Mutations in a nanobody against a YbhB/YbcL family Raf kinase inhibitor-like protein

Target sequence: MRRLVLVSAGLLSVLVAQGAEMDLNSQAFRPGGMIPAKYTCDGADISPPLTLPDPPAGTKSFALIMDDPDAPVGTWVHWVIWNIPATTRALEENIPKTASLPNGARQGTNDFKRIGYGGPCPPSGTHRYFFKLYALDTTLNLPPETTKSVLEDTMRGHILVQADLIGKYTR

Starting nanobody, numbered sequentially: QVQLQESGGGLVQPGGSLRLSCAASGSISGIFIRGWYRQAPGKQRELVAAISSDGRTGYADSVKGRFTISRDNAKNTVYLQMNSLKPEDTAVYYCTAWDLLLRKLYWGQGTQVTVSS

Predicted complex (target, then binder):
């Protein structure tokens, strides 16, 4: 009964496909570093530039959620975006605050009750801002009033890989 | 523009209760967070409780289950119901209004809460 060792290689091949790493980066700040005021309520309040990775095979689109778990009332959602084309390698700064983007991506409603990006604006102290990138095996048909919770529910079962980028902002 | 007035502080025995009130005058935008912070002697100011314009609440771990934040929109007032008070709750309590559309944070003058036997 010592035949189980033979199958370990096949299982590892499947996990490599599901466990492929993605890195999400920004030219504006290092992972765990301070987000420049330009991208916050103390400046122009525009989205930072993001460098998107090569996704795993089978990726049909990216989605991204930016949120702040350190807000006084719990997690505060700053940005909801989906259907980013799988060929996309950069989101330039200052993504328009509109439901539909020229590349076919869509944006939902943040906790400021606005479509698109809302920058860091902590009431005091240092907050962490999580840019969560998802590689999805599908595209999604969702309206502009889509919130984080609706996007997360719709993505369930479709997420191939997730990457996080953490920025901080102090006020 | 916005002024906040706390009331309801005072001296109370351990295990007692107090209700703090914070009335706001002036105009706060439709997207806001109202809250309470406290500062004990020699300590940094800390968040106690908060409530958003859409009704979400948050509490510091040290007060969960004992304190309840609520608001009365008609009176433009937030409340902090403080039950099962402990000596470590002794602090000056400040109410806040964070107007997220104007990006303005307003502070009250503070009210002393003292929990002592």
């Amino acid at each position: 009964m010592r035949r189980l060792v033979l199958v370990s290689a096949g299982l590892l091949s499947v996990l490599v496909a599901q466990g492929a790493e993605m890195d999400l980066n920004s030219q504006a700040f290092r992972p765990g570093g301070m987000i420049p005021a330009k991208y916050t309520c103390d400046g122009a309040d525009i989205s930072p530039p993001l460098t998107l990775p090569d996704p795993p095979a089978g990726t049909k689109s990216f989605a991204l959620i930016m949120d702040d778990p350190d807000a006084p009332v719990g997690t505060w959602v700053h940005w909801v975006i989906w259907n980013i084309p799988a060929t996309t390698r950069a989101l330039e700064e200052n993504i328009p605050k509109t439901a539909s983007l020229p590349n076919g991506a869509r944006q939902g409603t943040n906790d400021f009750k606005r479509i698109g990006y809302g920058g860091p604006c902590p009431p005091s102290g240092t907050h962490r801002y999580f840019f969560k990138l998802y590689a999805l095996d599908t595209t999604l048909n969702l309206p502009p009033e889509t919130t984080k919770s609706v996007l997360e529910d719709t993505m369930r079962g479709h997420i191939l890989v997730q990457a996080d980028l953490i920025g901080k902002y102090t006020r | 523009q916005v002024q906040l007035q706390e009331s309801g502080g005072g001296l109370v025995q351990p295990g007692g209760s107090l209700r703090l009130s914070c009335a706001a005058s002036g105009s706060i935008s439709g997207i806001f967070i109202r809250g309470w912070y406290r500062q004990a002697p020699g300590k940094q100011r800390e968040l106690v409780a908060a409530i958003s314009s859409d009704g979400r609440t948050g509490y510091a771990d040290s007060v969960k289950g004992r304190f309840t934040i609520s608001r009365d929109n008609a009176k433009n007032t937030v409340y902090l119901q403080m039950n099962s008070l402990k000596p470590e709750d002794t602090a000056v309590y400040y109410c806040t209004a964070w107007d997220l559309l104007l990006r303005k944070l307003y502070w009250g003058q503070g009210t002393q809460v003292t929990v002592s036997s």

All structures and binding effects described here were predicted by computation and await experimental testing.

Round 1. The nanobody received methionine in place of Gly58, which grazed target Pro72 and Val73, and aspartate in place of Trp98, which lay against target Cys121, Pro122 and Pro123. The modelled interaction became much weaker. No reliable pose emerged; a charge facing nonpolar residues, or crowding at position 58, may have been responsible.

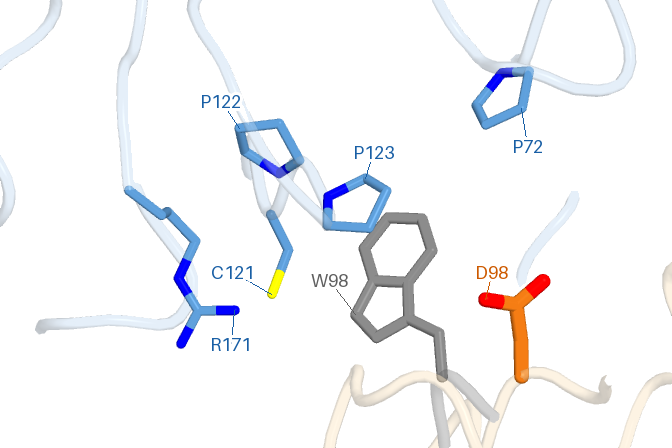
Aspartate (orange) in place of nanobody Trp98 (gray), with target residues including Cys121, Pro122 and Pro123 in blue. Only one of the repeated predictions is pictured each time, with dashes for its possible hydrogen bonds; only those that persist from model to model count as bonds in the text.

Round 2. The starting design next took proline in place of Leu100, which contacted target Trp76 and Phe112, and tryptophan in place of Leu105, which met target Pro123. The pair was predicted to be highly advantageous, and this became the working design. Pro100 kept leucine's partners, while Trp105 covered target Pro122 and Pro123 and hydrogen-bonded to the Cys121 backbone. Nanobody Tyr37 and Trp107 joined the interface, although Asp54 and Arg56 lost their salt bridges. Tryptophan probably suited this loop because its ring can both stack on prolines and donate a hydrogen bond.

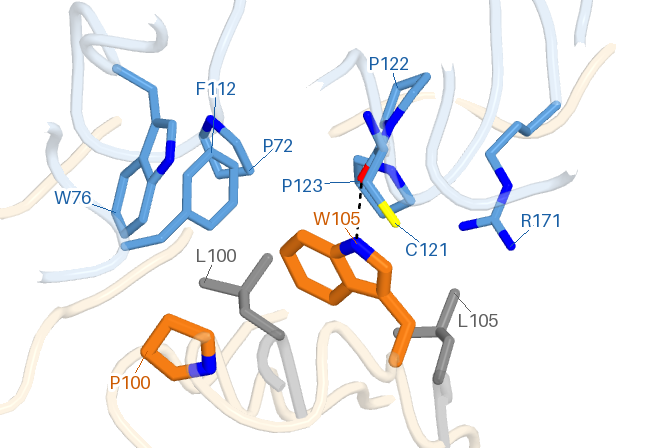
Tryptophan in place of Leu105 and proline in place of Leu100, with target Trp76, Phe112 and Cys121 to Pro123.

Round 3. Tryptophan was introduced in place of Ile33, which rested on target Val73 and Trp76, and glutamate in place of Leu101, which skimmed target Phe112 and Arg114. A much weaker modelled interaction resulted. Trp33 met target Pro72 instead, and the Glu101 backbone hydrogen-bonded to target Arg114. The large ring may not have fitted the space isoleucine had filled.

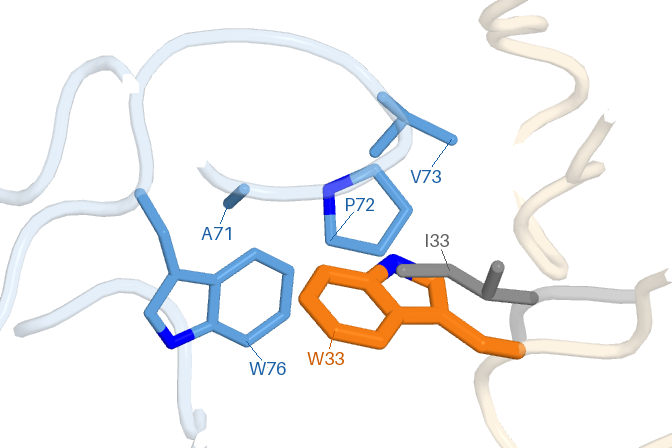
Tryptophan in place of Ile33, with target Pro72, Val73 and Trp76.

Round 4. Leucine went in place of Gly58, beside target Pro72 and Val73, and asparagine in place of Arg103, which contacted target Cys41 and Phe112 and formed a salt bridge with Asp45. These mutations were predicted to be severely damaging. The nanobody could not be placed reliably, so no contacts were available to explain why.

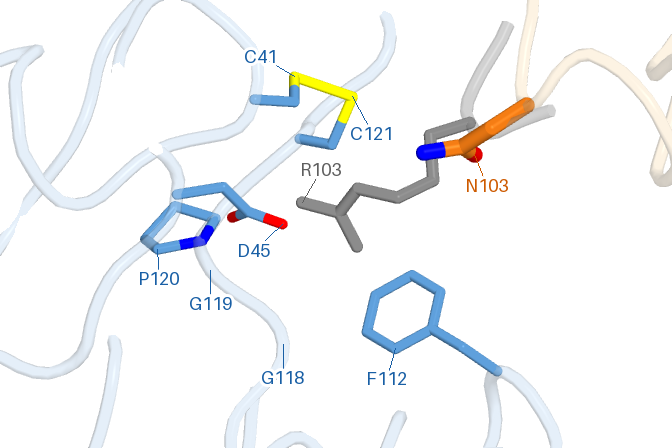
Asparagine in place of Arg103, overlaid on the earlier pose, with target Cys41, Asp45 and Phe112.

Round 5. Valine in place of Trp98, then touching target Phe112 and Cys121, was combined with glutamate in place of the peripheral Leu101. The modelled interaction weakened greatly. Glu101 reached target Lys113, but Val98 found no stable partner, suggesting that valine was too short to stand in for an aromatic ring.

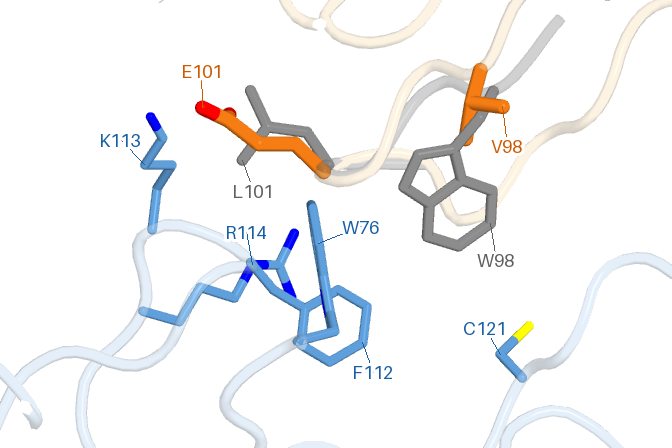
Glutamate in place of Leu101 and valine in place of Trp98, with target Phe112, Lys113 and Cys121.

Round 6. The mutations were tyrosine in place of Ser52, which touched target Val73, and glycine in place of Trp105, which spanned target Cys121 to Pro123. Together they were predicted to be very damaging. Tyr52 added a contact with target Trp76 as nanobody Phe32 lost one, and Gly105 made no lasting contact. Losing tryptophan's packing and hydrogen bond was a plausible cause.

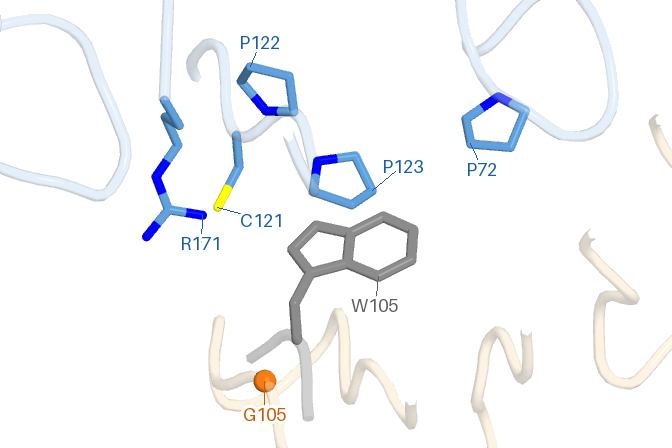
Glycine in place of Trp105, with target Cys121, Pro122 and Pro123.

Round 7. Isoleucine was tried in place of Arg103, the salt-bridge partner of target Asp45, with phenylalanine in place of Trp105, the hydrogen-bond partner of target Cys121. The interaction was far weaker in the model. Ile103 contacted target Cys41 and Cys121, and Phe105 still lay along Cys121 to Pro123. Both polar links were gone, however, and the remaining packing apparently did not compensate.

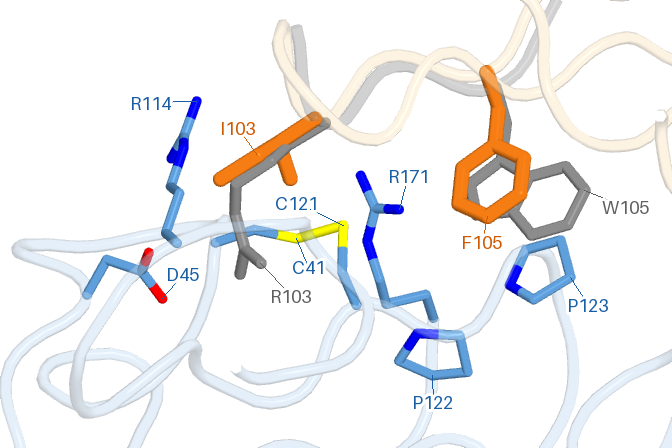
Isoleucine in place of Arg103 and phenylalanine in place of Trp105, with target Cys41, Asp45 and Cys121 to Pro123.

Round 8. Arginine was placed at position 100, where proline met target Trp76 and Phe112, with leucine in place of Trp105, which covered target Cys121 to Pro123. The predicted damage was large. Arg100 contacted target Phe112 and Cys121 but approached the like-charged Arg114, while Leu105 retained only target Pro123. Repulsion and reduced packing may both have contributed.

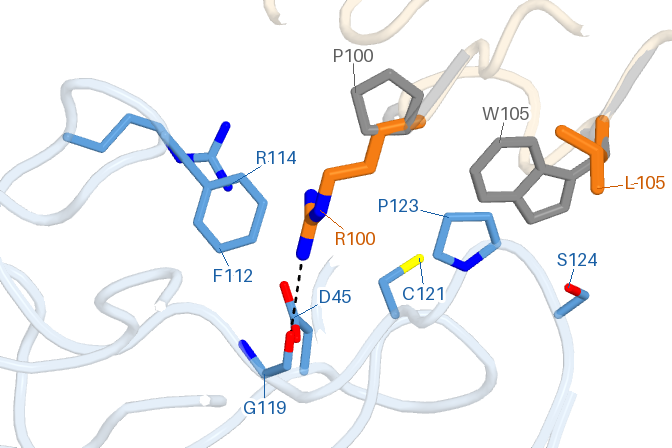
Arginine in place of Pro100 and leucine in place of Trp105, with the earlier nanobody overlaid and target Phe112, Arg114 and Pro123.

Round 9. This variant carried phenylalanine in place of Trp98, a neighbour of target Phe112 and Cys121, and leucine in place of Trp105, on target Cys121 to Pro123. Its modelled interaction was much weaker. Phe98 engaged target Trp76 and Phe112, whereas Leu105 reached only Pro123 and lacked the hydrogen bond, making position 105 the likelier source of the loss.

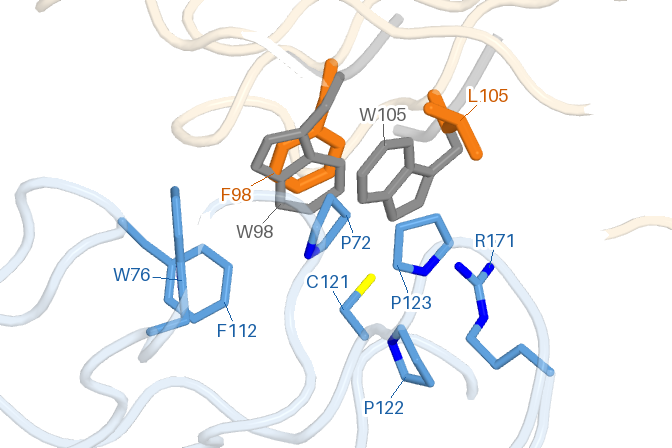
Leucine in place of Trp105 and phenylalanine in place of Trp98, with target Trp76, Phe112 and Pro123.

Round 10. Aspartate in place of Gly58, at the edge of target Pro72 and Val73, accompanied phenylalanine in place of Pro100, which sat against target Trp76 and Phe112. The combination was predicted to be strongly damaging. The nanobody adopted a different pose, with Asp58 unengaged and Phe100 against target Ala71, Pro72, Val73, Trp76 and Pro123. The earlier arrangement perhaps could not accommodate one or both larger side chains.

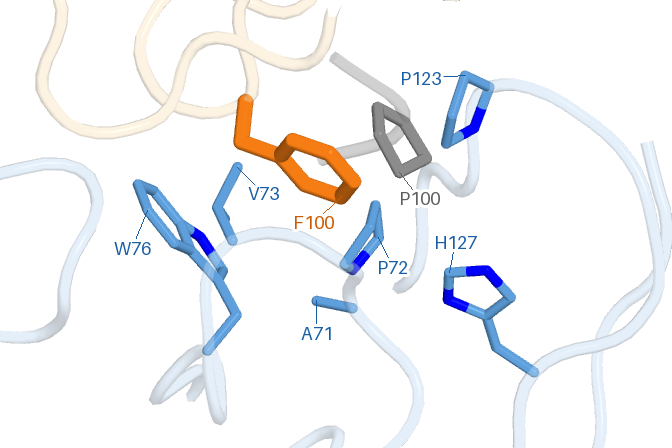
Phenylalanine in place of Pro100, with the earlier nanobody overlaid and target Pro72, Val73, Trp76 and Pro123.

Round 11. Threonine went in place of Ile33, which pressed against target Val73 and Trp76, and serine in place of Thr57, which only brushed Val73. This made the modelled interaction far weaker. Ser57 stayed marginal and Thr33 scarcely reached either of isoleucine's partners. Nanobody Arg56 gained a hydrogen bond to the backbone of target Thr75, but lost hydrophobic packing probably outweighed it.

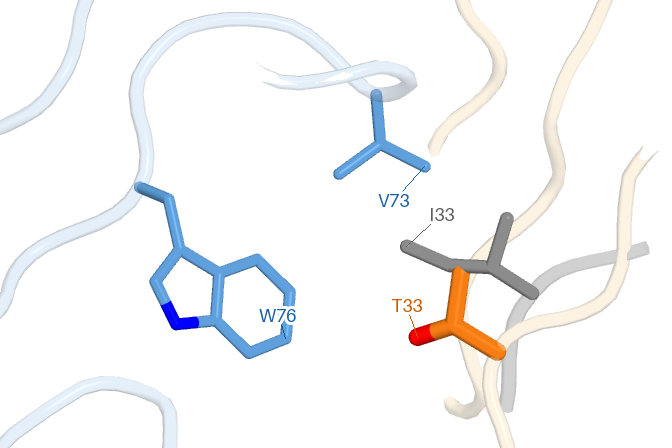
Threonine in place of Ile33, with target Val73 and Trp76.

Round 12. Isoleucine was introduced in place of Thr57, near target Val73, and methionine in place of Arg103, which engaged target Cys41, Asp45 and Phe112. The modelled interaction grew stronger, and both mutations entered the working design. Ile57 had no persistent contact. Met103 gave up the salt bridge but kept all three target partners and added Gly119 and Cys121. A long, flexible side chain may therefore have mattered more here than charge, consistent with the losses seen alongside the shorter asparagine and isoleucine.

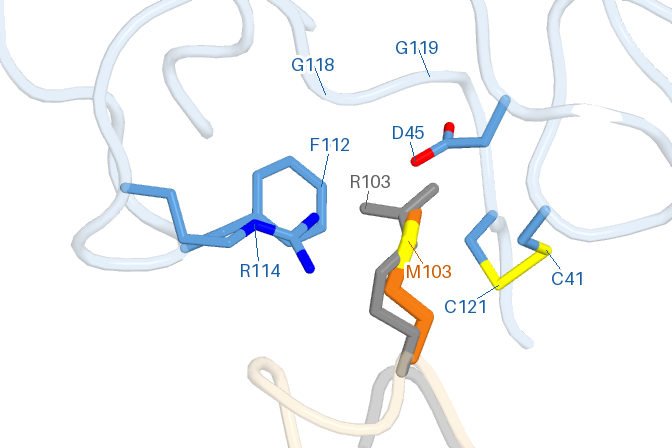
Methionine in place of Arg103, with target Cys41, Asp45, Phe112, Gly119 and Cys121.

Round 13. Phenylalanine in place of Trp98, now contacting target Trp76, Phe112 and Cys121, was paired with isoleucine in place of Pro100, which shared the first two. The change was predicted to be advantageous and gave the new working design. Phe98 met target Phe112, and Ile100 kept both aromatic partners. Elsewhere, nanobody Phe32 reached target Lys113, and Asp54 regained its salt bridge to that lysine. The new pair may have fitted the aromatic patch better. Unlike in round 9, Phe98 was accompanied by Trp105, though other positions differed too.

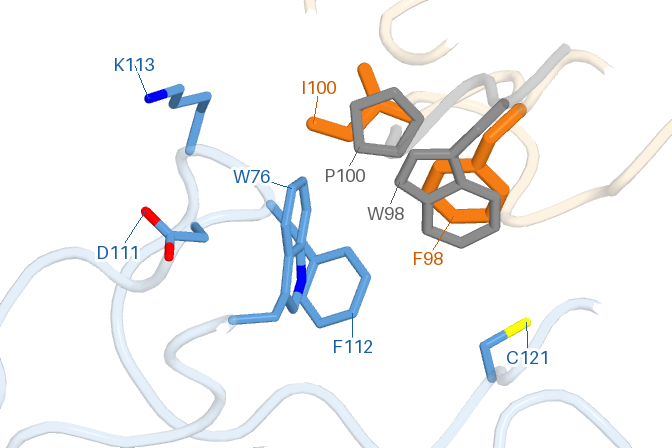
Isoleucine in place of Pro100 and phenylalanine in place of Trp98, with target Trp76, Phe112 and Lys113.

Round 14. Phenylalanine was tried in place of both Ile33, on target Val73 and Trp76, and Ile100, on target Trp76 and Phe112. The modelled interaction weakened sharply. Both rings kept those partners, and only the contact of nanobody Ser52 with target Val73 disappeared. The contacts did not explain so large a loss, although crowding was possible.

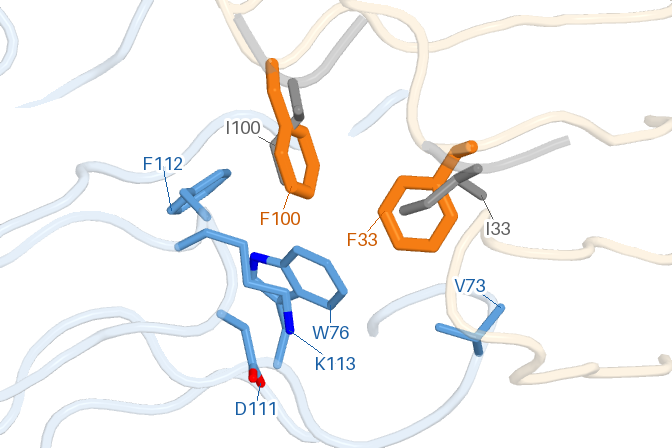
Phenylalanine in place of Ile100 and Ile33, with target Val73, Trp76 and Phe112.

Round 15. At the same two sites, flanking target Trp76, leucine went in place of Ile33 and glutamine in place of Ile100. The mutations were predicted to be damaging. Leu33 kept target Val73, while Gln100 kept target Phe112 and hydrogen-bonded through its backbone to Arg114. Neither retained target Trp76, which probably accounted for the decline.

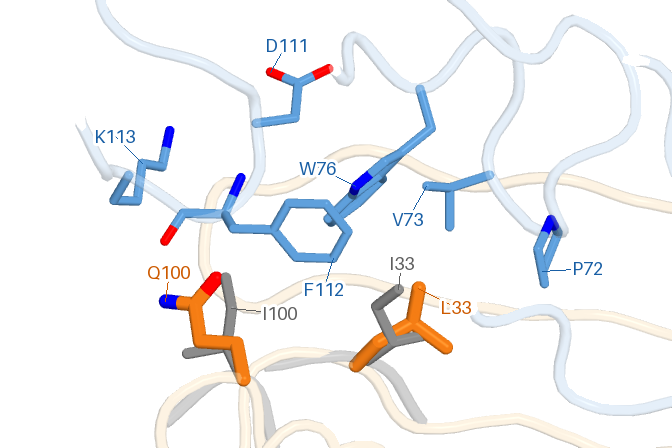
Glutamine in place of Ile100 and leucine in place of Ile33, with target Val73, Trp76 and Phe112.

The best design came from round 13. It differed from the start by carrying Ile57, Phe98, Ile100, Met103 and Trp105, and its modelled interaction was much stronger, with a confidently predicted interface.

Final nanobody: QVQLQESGGGLVQPGGSLRLSCAASGSISGIFIRGWYRQAPGKQRELVAAISSDGRIGYADSVKGRFTISRDNAKNTVYLQMNSLKPEDTAVYYCTAFDILLMKWYWGQGTQVTVSS

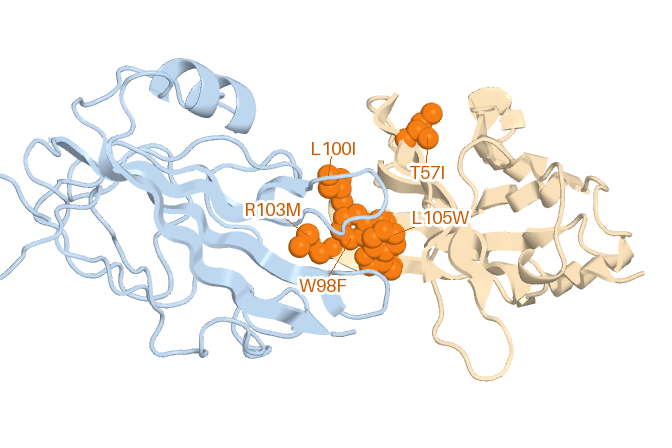
The final complex, with the target pale blue, the nanobody pale orange and side chains differing from the start as orange spheres.

The predictions favored a largely hydrophobic interface centred on the nanobody's third binding loop (CDR3), although mutations always came in pairs and single-position preferences remain inferences. They favored tryptophan at 105, to cover target Pro122 and Pro123 and bond to the Cys121 backbone, and flexible methionine at 103, against target Cys41, Phe112 and Cys121. The patch of target Val73, Trp76 and Phe112 was best served by isoleucines at 33 and 100 and an aromatic ring at 98. Nanobody Asp54 and Arg56 supplied salt bridges to target Lys113 and Asp111, respectively. The predictions argued against replacing nanobody Ile33, Gly58 or Trp105, and against small residues at 98, aromatic or polar ones at 100, glutamate at 101 and shorter side chains at 103.